# Mutating a nanobody against Legionella RstA

The target is the transcriptional regulatory protein RstA from Legionella.

Target sequence: MKARIEALLRRPNLVNNQNQFHFGNFSINFSTKSVQLFDEEISISTSDFEMLALLVKNHDRLLSRDSIMYALSGHEYDGVDRGIDLKISRLRKALNDNNKKPYRIKTIHKKGYIFVSAAWE

Starting nanobody, numbered sequentially: QVQLQESGGGLVQPGGSLRLSCAASGLSVSRNDVSWYRQAPGKERELVATTYAGGGITQYADSVKGRFTISRDNAKNTVSLQMNSLKPEDTAVYYCNLRVITLYGSNEYWGQGTQVTVSS

This is the structural model for those sequences.
Amino acid sequence: MKARIEALLRRPNLVNNQNQFHFGNFSINFSTKSVQLFDEEISISTSDFEMLALLVKNHDRLLSRDSIMYALSGHEYDGVDRGIDLKISRLRKALNDNNKKPYRIKTIHKKGYIFVSAAWE
Amino acid sequence: QVQLQESGGGLVQPGGSLRLSCAASGLSVSRNDVSWYRQAPGKERELVATTYAGGGITQYADSVKGRFTISRDNAKNTVSLQMNSLKPEDTAVYYCNLRVITLYGSNEYWGQGTQVTVSS
Repeated sequence: MKARIEALLRRPNLVNNQNQFHFGNFSINFSTKSVQLFDEEISISTSDFEMLALLVKNHDRLLSRDSIMYALSGHEYDGVDRGIDLKISRLRKALNDNNKKPYRIKTIHKKGYIFVSAAWE
Repeated sequence: QVQLQESGGGLVQPGGSLRLSCAASGLSVSRNDVSWYRQAPGKERELVATTYAGGGITQYADSVKGRFTISRDNAKNTVSLQMNSLKPEDTAVYYCNLRVITLYGSNEYWGQGTQVTVSS
């Protein structure tokens, strides 16, 4: 009973709006701070959720490391702070994008990251 | 109140040059992404060039690489587009776009546009 109710509550049936985004089997709810992949809730830290929310809200557009750092902390990226790259690595693992050529959260070499909305099944 | 004002458009012969300028007020060009877009008659608006927050990264459409240079002057709060070796295909209205990225999402601000016409 409990597991069945939880599965039903995790099922997105909504169009993209300011509180929710859905791309294929990926969904994110900014109000509840929840992430689902294949109707399964994905557990990530509040800090990693903020990074993911930033990427998703700017899907299909490059976010430079300076833009990300500025949005998350108010400081320019100085080229030696690896906190952003570590958050991306954790997100890729949590979202099953941790392969030799990640393509859902794509690295643009020496520039930043892009969330590819069309890459989610 | 955020305002973007473009200038520097005009009529030029093929092979000529123009320098567009975008003056921003209400928001800093240094802390935000600033782009030039263009729209030719009957076509969709397309990205031309971007200077990203922090100023260390730029990006160009393939059709303008090597001919156009985007730059910023943080002291004057302006972004410029130097356009060299202009072609008739560059004829369009050019728009300045400022994108503010925050944890709450992003907002975009647009200028009114400046006409560039490349004709013999």

All structures are computed rather than measured, and each change in binding reflects a prediction of the variant's interface.

## I101->V

Shortening I101 in the binder's CDR3 to valine leaves the modelled interface essentially unchanged. Isoleucine packs against the target's L54 and L63, whereas valine, one carbon smaller, reaches only L63. The remaining hydrophobic contact apparently suffices in this pose, but with nothing gained, the starting design remains the parent.

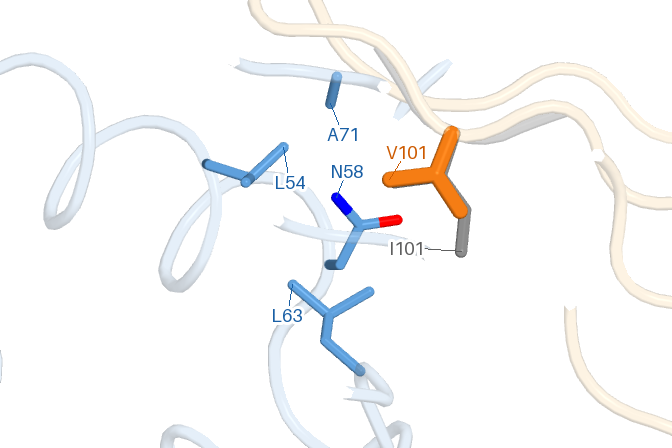
I101->V beside target L54, N58, L63 and A71, with the old side chain gray, the new one orange and target residues blue. Throughout, dashed lines are the polar contacts of just the one model drawn; the text counts only contacts that most of the models share.

## D33->T

The modelled interface deteriorates when D33 in CDR1 becomes threonine. The aspartate hydrogen-bonds to the target's S67, which threonine only grazes. Binder R99 also loses its hydrogen bond to the backbone of target L62. A short, branched alcohol seems a poor substitute for the carboxylate, and the parent keeps D33.

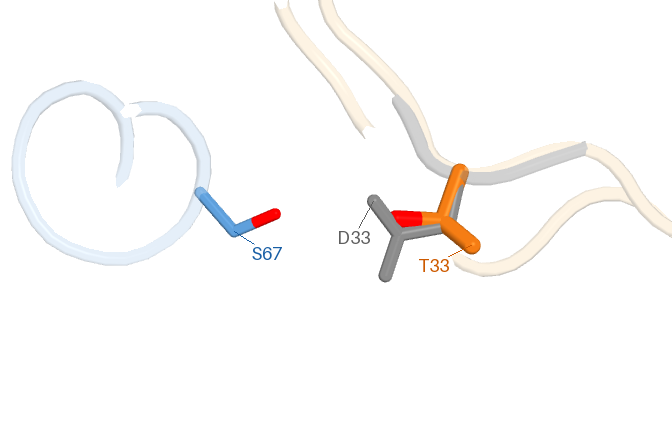
D33->T next to target S67.

## L103->G and G105->A

This pair of CDR3 mutations is computed to be strongly unfavorable. In the parent, L103 rests against target E50 and L72 and its backbone hydrogen-bonds to target K57, a residue that G105 hardly reaches. The variant has no reliable pose. Losing the leucine's nonpolar surface could be responsible, as could the altered flexibility of the loop, and both mutations are discarded.

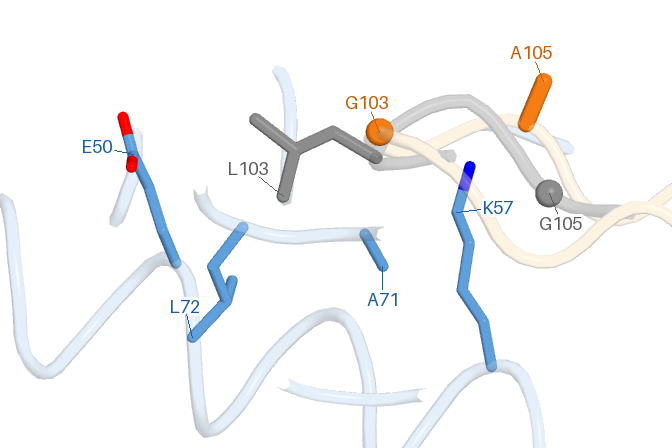
L103->G and G105->A with target E50, K57, A71 and L72.

## G105->S

Serine in place of G105 makes no appreciable difference to the modelled interaction. Like glycine, it merely brushes the target's K57. This CDR3 position evidently has room for a small side chain without profiting from it, so glycine stays.

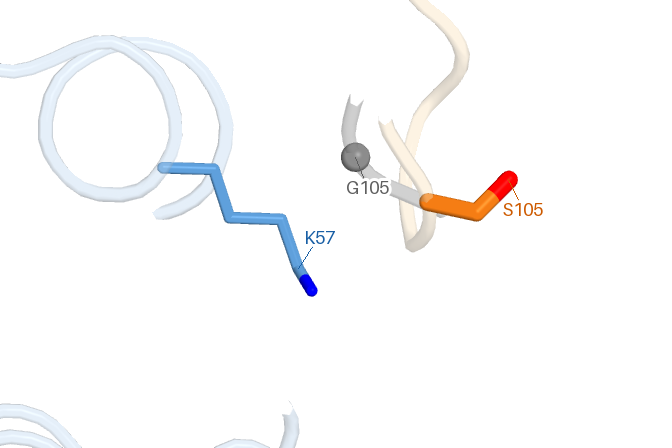
G105->S near target K57.

## A53->D

With aspartate replacing A53 in CDR2, the modelled interaction gets much weaker. The alanine lies against target S67, and the variant cannot be placed with confidence. A carboxylate here might be crowded, poorly solvated or repelled by the target's nearby D66. The parent retains alanine.

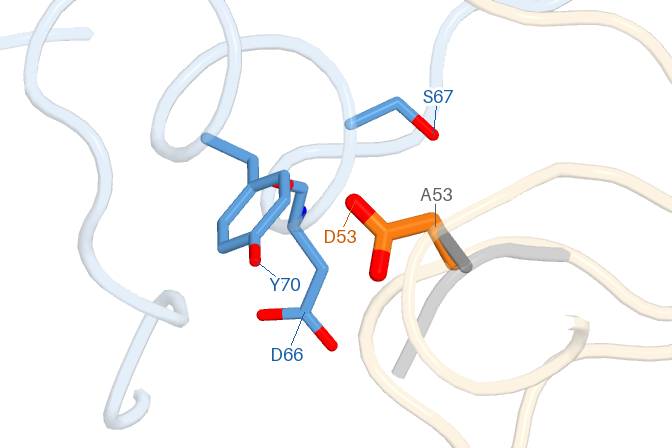
A53->D with target D66, S67 and Y70.

## Y52->R

Exchanging Y52 in CDR2 for arginine makes the modelled interface deteriorate sharply. Tyrosine packs against target L62 and S64, while the arginine variant finds no dependable pose. A flexible, charged chain probably covers this partly nonpolar surface less well than a ring does. The mutation is not kept.

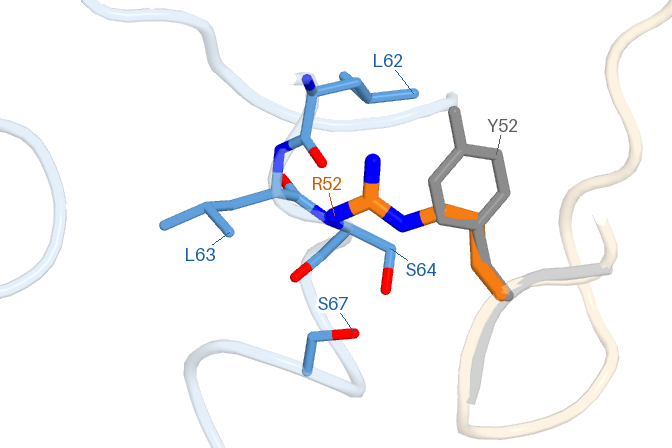
Y52->R with target L62, L63, S64 and S67.

## Y52->F and I57->G

Together, these CDR2 mutations are computed to be highly unfavorable. Phenylalanine preserves the ring that meets target L62 and S64 but lacks the hydroxyl, and glycine removes the side chain that packs against target K111. With no trustworthy pose and two changes at once, the loss cannot be assigned to either. Both are dropped.

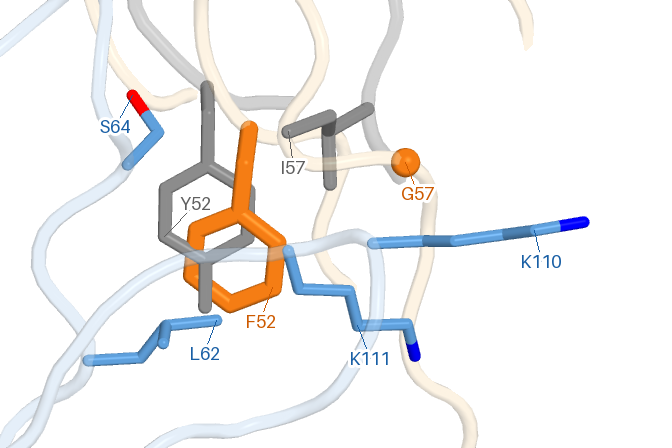
Y52->F and I57->G with target L62, S64, K110 and K111.

## T102->F and Y104->R

The modelled interaction weakens greatly with these two CDR3 substitutions. In the parent, T102 only skims target L54 and A71, and the backbone of Y104 hydrogen-bonds to target K57. The variant's placement is uncertain. Phenylalanine may be too bulky, or arginine may bring positive charge too near the lysine. Neither is carried forward.

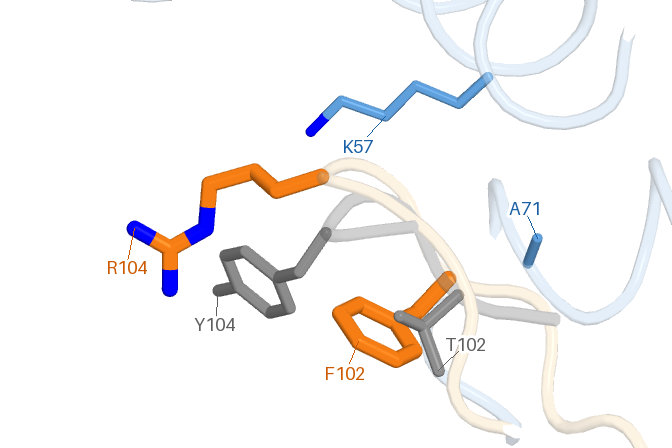
T102->F and Y104->R with target K57 and A71.

## D33->S and R99->K

Combining D33->S in CDR1 with R99->K in CDR3 is computed to be very unfavorable. The parent's D33 hydrogen-bonds to target S67. Its R99 hydrogen-bonds to the backbone of target L62 and lies against target R61, despite their like charges. No convincing pose emerges for the variant. Lysine preserves the potential repulsion while serine removes a negative charge that may offset it, a plausible but untested explanation. The parent is unchanged.

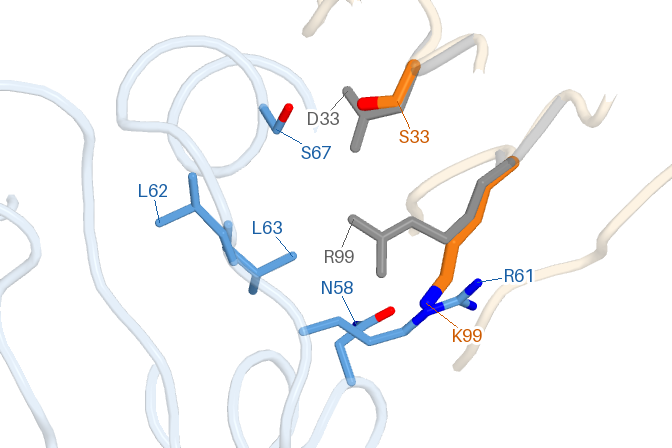
D33->S and R99->K with target N58, R61, L62, L63 and S67.

## R31->F and T102->V

The modelled interface deteriorates with R31->F in CDR1 and T102->V in CDR3. Phenylalanine packs on target Y70, as arginine does, and valine remains peripheral, grazing target L54 and H75.

The pose shifts, however. Binder R99 gains a hydrogen bond to target N58, and binder Y104 meets target F49 and A53, but binder Y52 loses target S64 and binder L103 loses target L72. The losses may outweigh the gains, although neither mutation can be singled out. The pair is set aside.

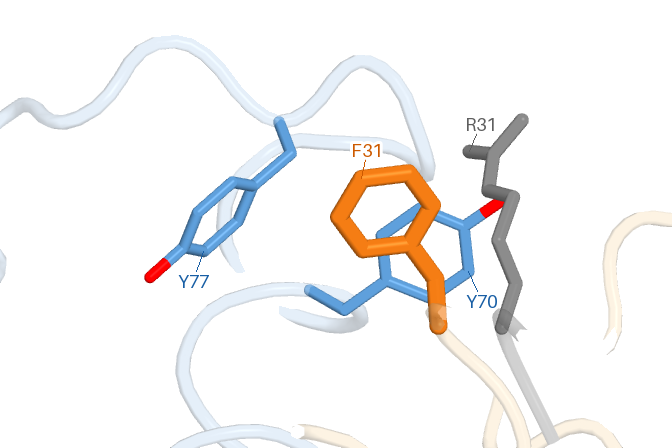
R31->F with target Y70 and Y77.

## D33->S and A53->L

This combination makes the modelled interaction far weaker. Both original binder residues contact target S67, D33 through a hydrogen bond and A53 through packing, and the variant has no well-defined pose. Serine may not replace the carboxylate's bond, and leucine may overfill the alanine's space. Either reading fits the earlier variants, and the parent keeps both residues.

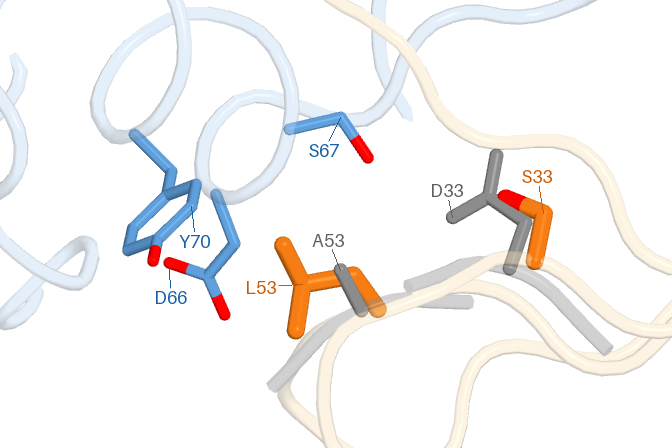
D33->S and A53->L with target D66, S67 and Y70.

## R99->Y

The modelled interface improves when R99 in CDR3 becomes tyrosine. The neutral ring still packs against target R61, without the clash of like charges, and a hydrogen bond to target N58 replaces the one to the L62 backbone. Target R61 also changes its salt-bridge partner from binder E108 to binder D33. Relief of repulsion probably contributes, and aromatic rings generally pair well with arginine. This variant becomes the parent.

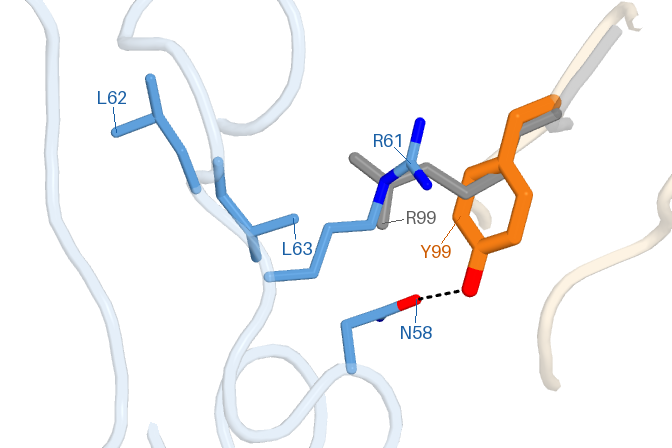
R99->Y with target N58, R61, L62 and L63.

## I57->V and L103->I

With I57->V in CDR2 and L103->I in CDR3, the modelled interaction gets stronger. Valine maintains the contact with target K111 and adds S64. Whereas the parent's L103 packs against target E50, isoleucine lies against H75 and makes a backbone hydrogen bond to target K57.

The pose moves as well: the backbone of binder T58 hydrogen-bonds to target K111, binder Y99 packs against target N58, and binder I101 reaches target A71. These modest changes of shape seem to let both loops settle better, though their separate effects are unknown. Both pass into the new parent.

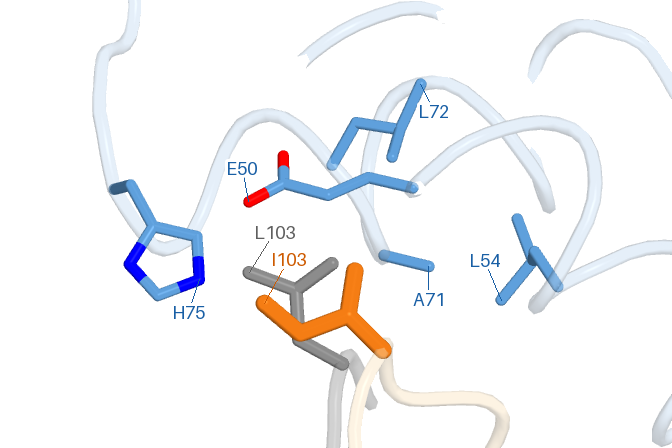
L103->I with target E50, L54, A71, L72 and H75.

## I101->V in the new parent

On this background, I101->V is computed to be unfavorable. Isoleucine now spans target L54 and A71, while valine contacts L54 and L63. The pose shifts, and binder Y99 loses its packing against target N58. The same mutation was neutral earlier, suggesting that the extra carbon matters once the loop sits within reach of A71. Isoleucine stays.

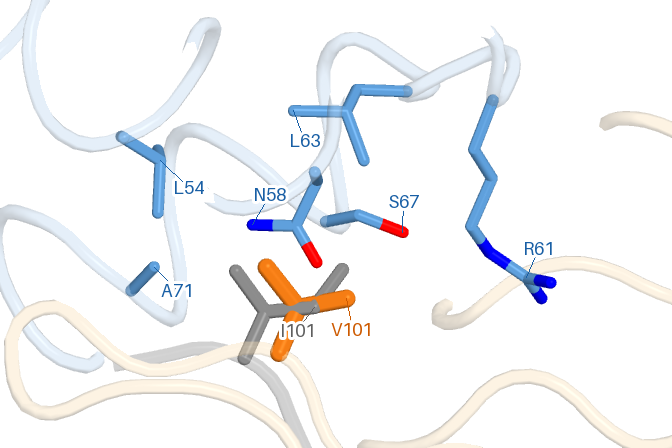
I101->V with target L54, N58, R61, L63, S67 and A71.

## R31->F and N107->S

Pairing R31->F in CDR1 with N107->S in CDR3 improves the modelled interface. The arginine packs on target Y70 alone, but phenylalanine also covers H75 and E76. Serine contacts target N13 and L14, where asparagine has no steady partner. As the pose adjusts, the backbone of binder I101 hydrogen-bonds to target H75, and binder I103 trades H75 for E50.

The broader contact surface probably helps. Because R31->F earlier belonged to an unfavorable pair, the difference could lie in the accompanying mutation or in the changed parent. Both mutations are kept.

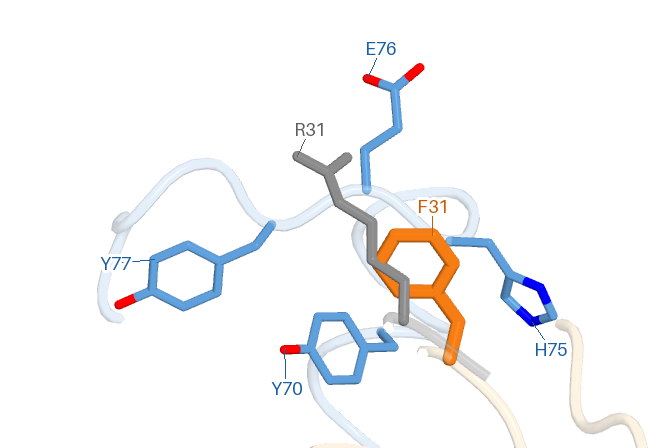
R31->F with target Y70, H75, E76 and Y77.

## What the target wants from a binder

The best design carries R31->F, I57->V, R99->Y, L103->I and N107->S. Its interface is confidently modelled and computed to be much more favorable than that of the starting nanobody.

Final sequence: QVQLQESGGGLVQPGGSLRLSCAASGLSVSFNDVSWYRQAPGKERELVATTYAGGGVTQYADSVKGRFTISRDNAKNTVSLQMNSLKPEDTAVYYCNLYVITIYGSSEYWGQGTQVTVSS

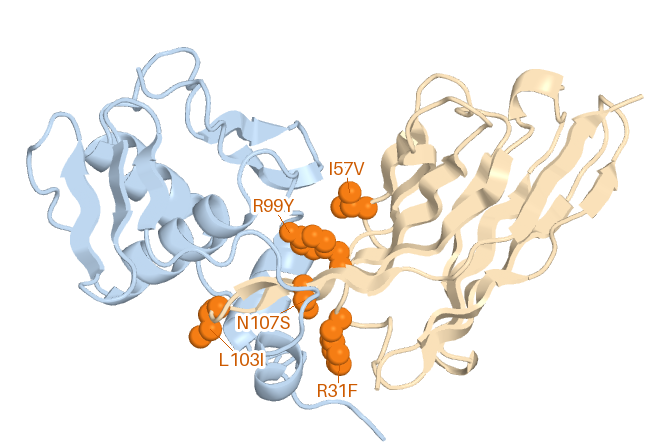
The final complex, with the target pale blue, the binder pale orange and the side chains that differ from the start as orange spheres.

The predictions favor a neutral aromatic residue at binder position 99, where tyrosine packs against target R61 and V15 and hydrogen-bonds to N58. They also favor aspartate at 33, which links target R61 and S67. In CDR2, the preferred arrangement is tyrosine at 52 over target L62 and S64, a small alanine at 53 against S67 and Y70, and a branched aliphatic residue at 57 beside K111.

In CDR3, isoleucines at 101 and 103 suit the surface formed by target L54, A71, L72 and E50, while binder residues 106 to 109 lie along target N13 to V15, partly through backbone hydrogen bonds. Phenylalanine at 31 and serine at 107 extend the interface, although they are supported only as a pair.

The predictions argue against positive charge at binder positions 99 and 52, aspartate at 53, replacement of D33, and shortening I101 once it reaches target A71. Glycine at 57 or 103 and leucine at 53 also look risky, but that evidence comes only from double mutations.